# Side-chain chemistry at a minibinder interface with adenylate kinase

The binding site on adenylate kinase poses a mixed chemical problem. Its helices and loops place nonpolar side chains among charged ones, notably arginines, so a binder must displace water from the former while leaving the latter solvated or paired. The binder considered here is a three-helix miniprotein of 70 residues.

Target sequence: MRLILLGVPGAGKGEQATRLSGKFSIPHVSTGELLRREMEEGTEVGRRISEFVNKGELVSDAVTQAILENRLREADCAAGFILDGFPRNLNQADFLQAALERMSAPVDVVLNIEVPDGTVIDRLAMRNRLDDAPETIRHRLKVYRKVTAPLVDYYDRAGILKRIDGDGTPEEVTQRILTCLARKA

Starting binder sequence: QTIAERLADVLEGMQNAFYKEVFGKLLSKLREATKNGDKRKASMYIDMLAELLMEYMDVMGGIYQERLNQ

This is the structural model for those sequences.
Amino acid sequence: MRLILLGVPGAGKGEQATRLSGKFSIPHVSTGELLRREMEEGTEVGRRISEFVNKGELVSDAVTQAILENRLREADCAAGFILDGFPRNLNQADFLQAALERMSAPVDVVLNIEVPDGTVIDRLAMRNRLDDAPETIRHRLKVYRKVTAPLVDYYDRAGILKRIDGDGTPEEVTQRILTCLARKA
Amino acid sequence: QTIAERLADVLEGMQNAFYKEVFGKLLSKLREATKNGDKRKASMYIDMLAELLMEYMDVMGGIYQERLNQ
């Protein structure tokens, strides 16, 4: 089973990825975690990340794509995975589709976890223990929604998008996902 | 070079005030946790910083692409 999780920061993607990873015995693949590994291990990408930021250059989609493809080819991903934080744009979505085609491992479902902005603001203020102003959080959400709207449309047109109500307890949201993934006999 | 040192270099290069402020607060918390020997909290803040960095790069990359397409 191969899943992609979409949703704004604070939608609960990481929480649900952890729960689903345990349920299905498939790895949670997070691009944030992959970037952390690159920096800790001192790879070429990890050593150069501040250069990309300092120059204001586009972080090469090719660099991110290579790190991700290498991870998805590891043995623990053979039976499936839960992908979190990728794709973040249409170029990355096209890359992922082509890469998984080469691996004969297409994505089964894209889960878009939908949460009202007010709920996200409350979650980010409380759970992440940041004393950020609500204006800062609202700005991040506005930017994220603008950037990711084409992705939702892309996967909806591909016929693999499922919208999940992310408003509720983690357990309630997990049950909605499991119900969505289940087939009726 | 440690991951905390790489993250500090990233902070110095950030050009967006929203992200620089949030990143700076998290980095300060990482340094405090490291000084106190709290490996669990340090790992948590590193994860949060890495995720925020991915978000920042996507935002800045989108802005750059729009400017190039003018």

All structures and binding effects described here are computed, and none is measured. Each variant is compared with the parent, meaning the best design up to that point. Mutations are always in the binder, and target residues are identified as such.

## The first and third helices

With tryptophan in place of Val10, engagement with the target likely fades. Valine, in the first helix, rests against target Ile49, Ser50 and Val53. Tryptophan gives up target Val53, reaches target Met39 and Gly46, and hydrogen-bonds to target Ser50. Neighboring contacts also rearrange, suggesting that accommodating the large ring costs more than it returns.

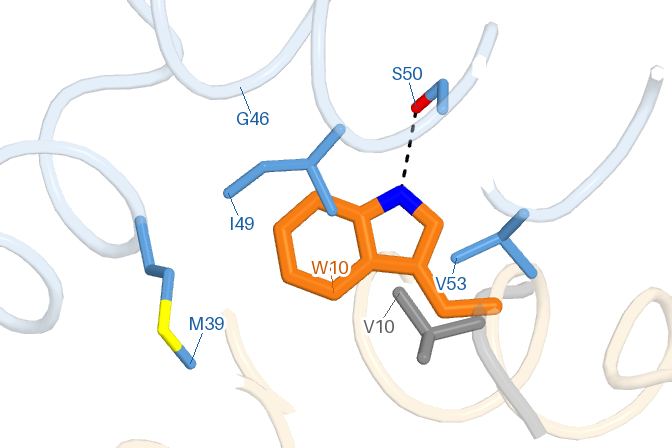
Tryptophan (orange) in place of Val10 (gray), with target Met39, Gly46, Ile49, Ser50 and Val53 in blue. Dashes in these pictures mark polar contacts in a single prediction; a bond that most other predictions lack is treated as absent in the text.

For the variant with tryptophan in place of Asp47, predicted affinity declines. The third-helix aspartate forms a salt bridge with target Arg36, whereas tryptophan lies against target Glu33. Binder Ser43 and Ile3 also lose their hold on the arginine, so the carboxylate appears to support a small network around it.

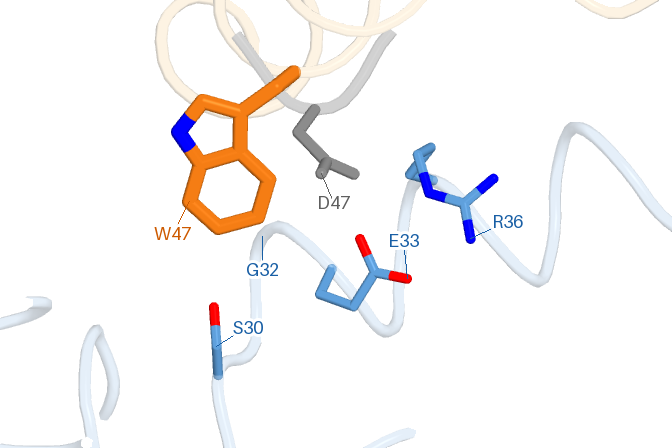
Tryptophan in place of Asp47, with target Gly32, Glu33 and Arg36.

With aspartate in place of Leu52, predicted binding is severely impaired. Leucine only grazes target Arg140, and the variant yields no reliable bound arrangement, so contacts do not explain the loss. The leucine may help maintain the binder's own helical packing.

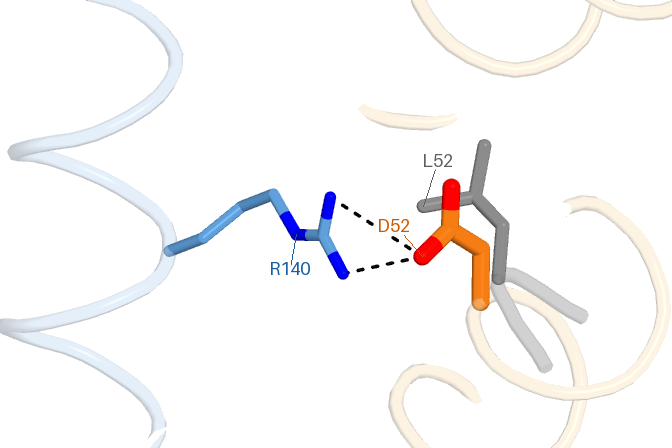
Aspartate in place of Leu52, with target Arg140.

For aspartate in place of Ser43, modelled binding is about steady. Serine hydrogen-bonds to target Arg36 through both backbone and side chain, and aspartate substitutes a salt bridge. The two ways of holding the arginine seem roughly equivalent, and the parent keeps serine.

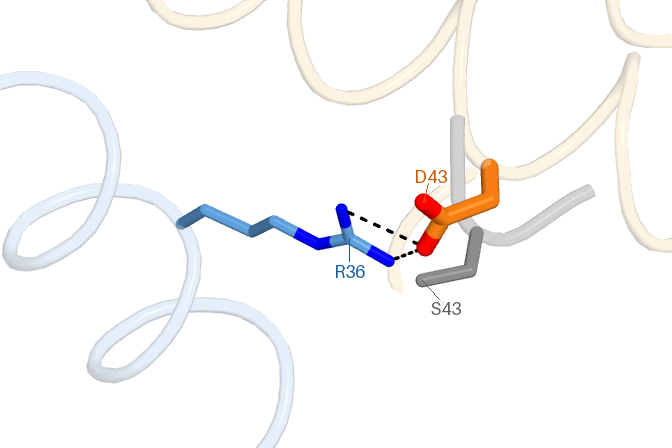
Aspartate in place of Ser43, with target Arg36.

## The rim and center of the interface

With arginine in place of Lys25, engagement likely remains steady. This second-helix lysine has no persistent partner on the target. Arginine brushes target Thr136, and binder Met48 gains contact with target Arg129, but these additions appear too marginal to matter.

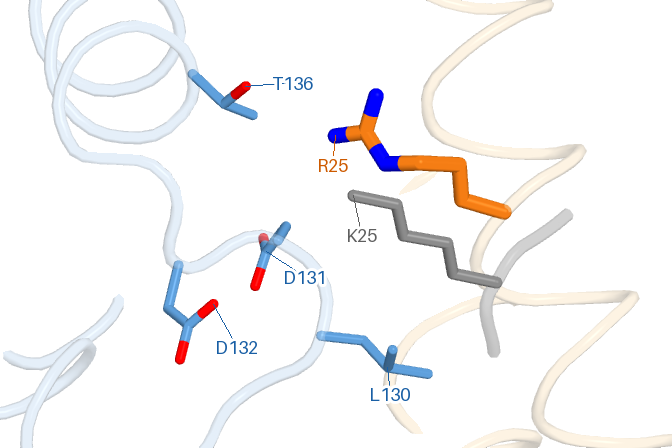
Arginine in place of Lys25, with target Leu130, Asp131, Asp132 and Thr136.

For the variant with serine in place of Glu66, computed affinity holds about steady. Neither residue makes lasting contact with the target from the end of the third helix. Binder Asp47 comes near the like-charged target Glu33, without evident net cost.

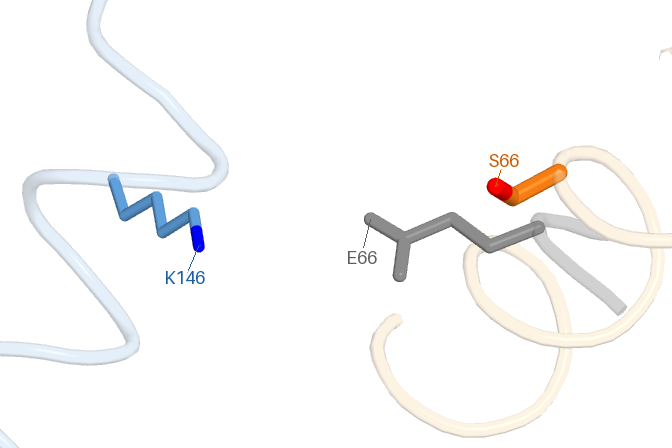
Serine in place of Glu66, with target Lys146.

With glutamate in place of Met54, binding is predicted to be greatly impaired. Methionine nestles against target Thr31 and Leu35, while the glutamate variant cannot be placed on the target with confidence. A plausible cause is the expense of stripping water from a carboxylate in a largely nonpolar recess.

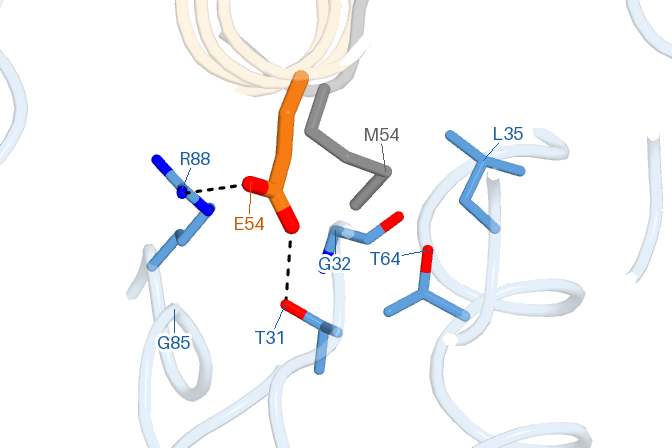
Glutamate in place of Met54, with target Thr31, Leu35, Thr64 and Arg88.

For serine in place of Val59, expected binding is essentially unchanged. Valine touches target Val143, and serine keeps no stable contact, which implies that this nonpolar pairing contributes little.

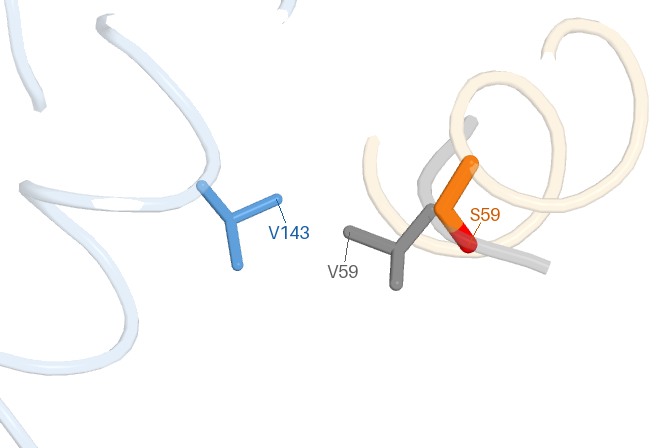
Serine in place of Val59, with target Val143.

With asparagine in place of Val10, engagement likely fades sharply. No dependable complex emerges to compare with valine's packing against target Ile49, Ser50 and Val53. Taken with the tryptophan variant, this suggests that the patch prefers a compact nonpolar group and tolerates a polar amide even less than excess bulk.

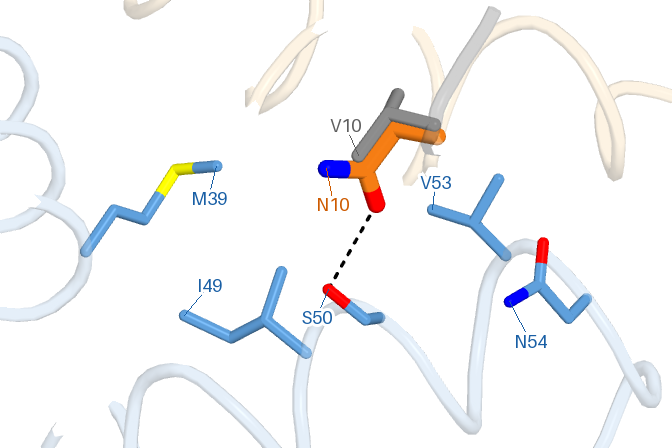
Asparagine in place of Val10, with target Ile49, Ser50 and Val53.

For the variant with lysine in place of Tyr64, predicted affinity stays about level. Tyrosine lies along target Gly56, Glu57 and Leu58. Lysine retains only the glycine, hydrogen-bonding to its backbone. Elsewhere, binder Lys29 meets target Leu130 and binder Glu66 forms a salt bridge with target Lys146, perhaps offsetting the lost ring. The starting design remains the parent.

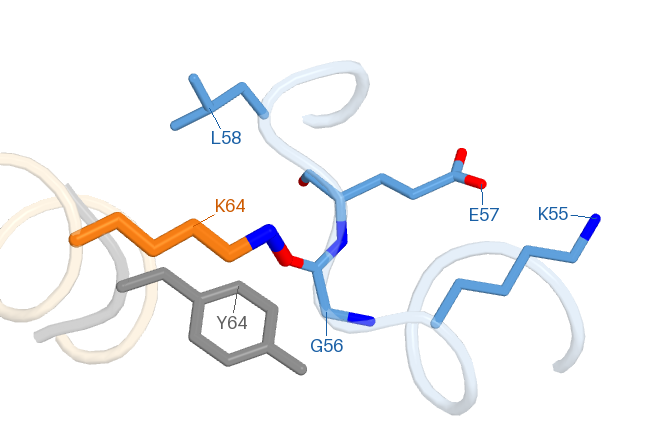
Lysine in place of Tyr64, with target Gly56, Glu57 and Leu58.

## Contacts along the target's helices

With phenylalanine in place of Leu7, modelled binding is improved. Both side chains lean on target Met39, while binder Met48 gains target Arg129 and binder Ile3 loses target Arg36. Since the direct partner is unchanged, the explanation may be a better fit, as aromatic rings associate favorably with methionine sulfur. This variant becomes the parent.

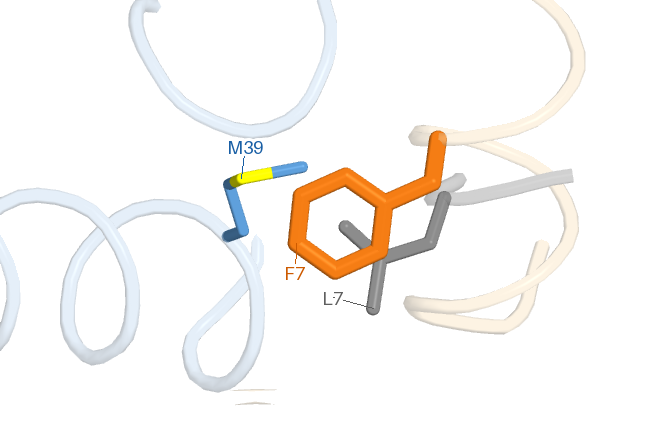
Phenylalanine in place of Leu7, with target Met39.

For alanine in place of Gly62, computed binding is about steady. Glycine has no regular contact, and the added methyl only just reaches target Val147. Although alanine generally favors helices, no clear benefit appears, and the mutation is not retained.

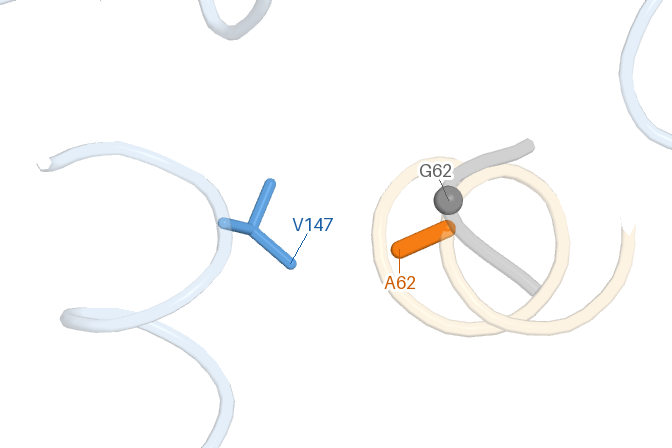
Alanine in place of Gly62, with target Val147.

With valine in place of Ile46, engagement likely weakens. Both residues sit against target Arg36, so no lost partner accounts for the result. Valine is one carbon smaller and may cover the arginine's aliphatic stem less completely.

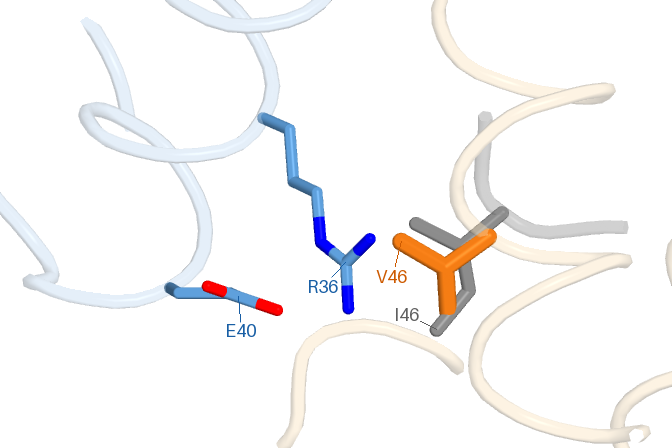
Valine in place of Ile46, with target Arg36 and Glu40.

For the variant with leucine in place of Asp9, expected affinity declines. Aspartate skims target Ser50 and Asn54, and leucine skims only the serine. Such faint contacts explain little, though a nonpolar group may be poorly suited to this polar edge.

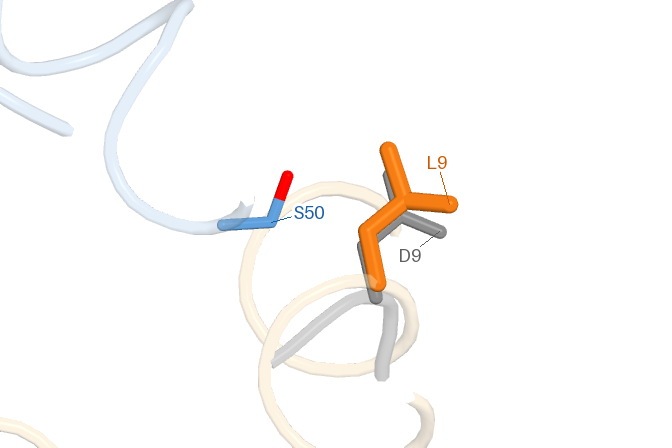
Leucine in place of Asp9, with target Ser50.

## The middle of the third helix

With isoleucine in place of Glu55, predicted binding is strongly impaired. The salt bridge to target Arg140 gives way to nonpolar contact with target Val143, and the binder shifts on the site. Binder Phe18 exchanges target Thr136 for target Val143, and binder Asp47 approaches the like charge of target Glu33. The ion pair therefore seems to help position the whole binder.

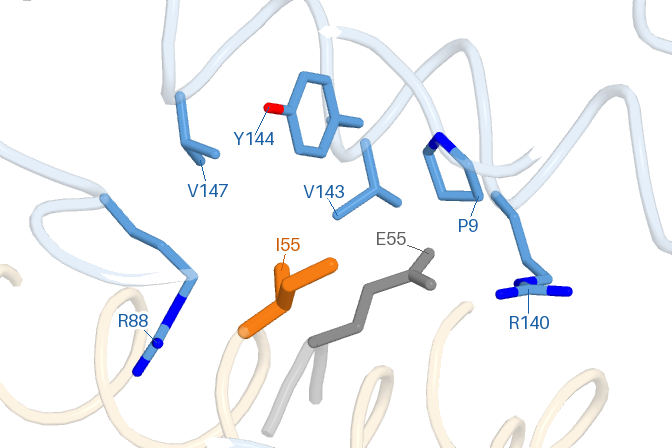
Isoleucine in place of Glu55, with target Arg88, Arg140 and Val143.

For tyrosine in place of Met54, modelled binding is lower. In this parent, methionine contacts target Thr31, Leu35 and Thr64. Tyrosine keeps the threonines, trades the leucine for target Arg88, and hydrogen-bonds to target Gln92 and the backbone of target Gly85. Binder Phe18 also loses target Arg140. The new polar bonds apparently fail to repay the added bulk and lost packing.

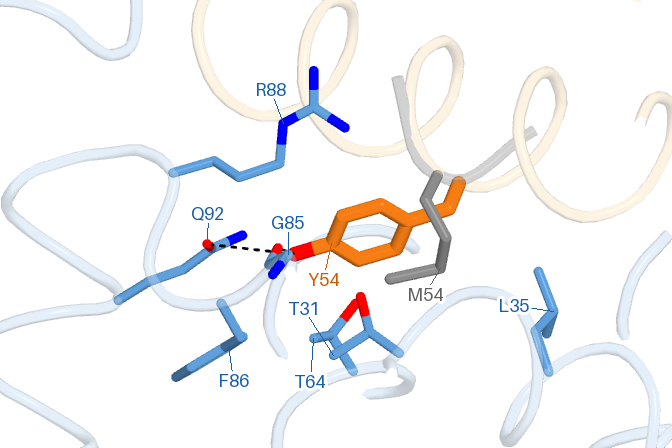
Tyrosine in place of Met54, with target Thr31, Leu35, Thr64, Gly85, Arg88 and Gln92.

With leucine in place of Met54, engagement likely intensifies greatly. Leucine preserves contact with target Thr31 and Leu35 and exchanges target Thr64 for target Arg88. Binder Lys29 gains a salt bridge to target Asp131, and binder Asp58 reaches target Val147. Tyrosine also touches the arginine, so that contact alone is an unlikely explanation. Leucine probably suits the recess because it is uncharged, smaller than tyrosine and less flexible than methionine. The mutation joins Phe7 in the parent.

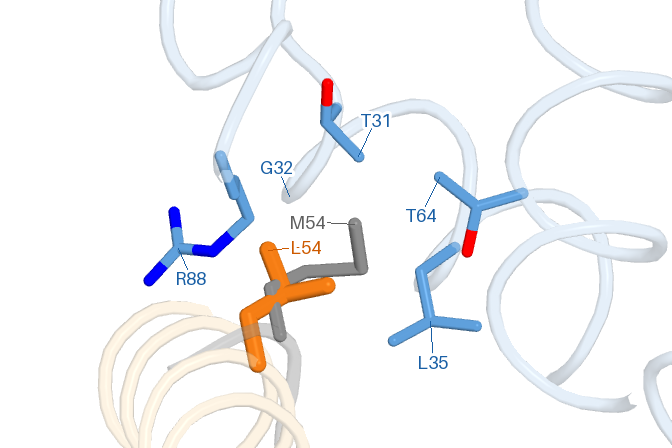
Leucine in place of Met54, with target Thr31, Leu35, Thr64 and Arg88.

For the variant with valine in place of Ala50, predicted affinity improves. Alanine meets only target Gly32, whereas valine also reaches target Leu35 and Arg36, presumably filling spare room. Binder Leu53 loses target Leu35, binder Val10 gains target Ile49, and binder Lys29 trades its salt bridge for contact with target Leu130. The valine is retained.

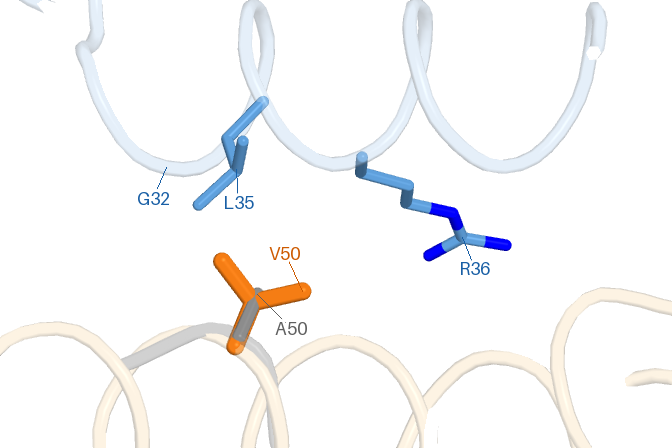
Valine in place of Ala50, with target Gly32, Leu35 and Arg36.

## The interface as a whole

The best design carries phenylalanine in place of Leu7, valine in place of Ala50 and leucine in place of Met54. It is predicted to bind far better than the starting design, and its interface is modelled with confidence.

Final binder sequence: QTIAERFADVLEGMQNAFYKEVFGKLLSKLREATKNGDKRKASMYIDMLVELLLEYMDVMGGIYQERLNQ

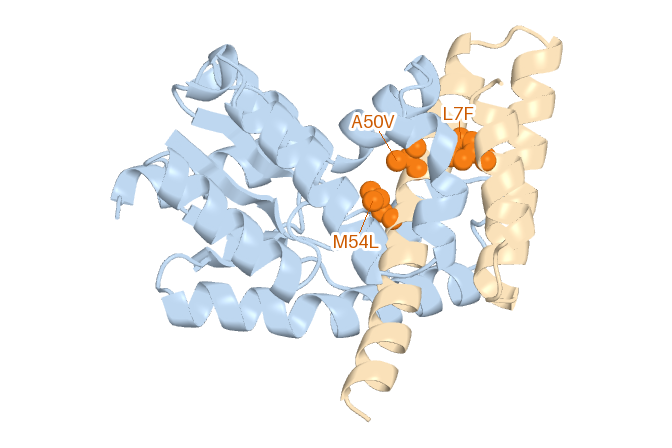
The final complex, with the target in pale blue, the binder in pale orange and the side chains that differ from the start as orange spheres.

The predictions favor nonpolar side chains matched in size to their surroundings. On the third helix, these are leucine at binder position 54 and valine at 50, both against target Leu35, with isoleucine at 46 along target Arg36. On the first helix, they are phenylalanine at 7 against target Met39 and valine at 10 beside target Ile49. The predictions also favor keeping binder Asp47 and Glu55 paired with target Arg36 and Arg140, respectively, and retaining binder Leu52 and Asp9 despite their modest contacts.

Binder positions 25, 43, 59, 62, 64 and 66 tolerate the mutations tried, without clear gain. On the computed evidence, the changes to avoid are charge at 52 or 54, a polar amide at 10, large aromatic rings at 10 or 54, a shorter side chain at 46, and nonpolar replacements for the acids at 9, 47 and 55.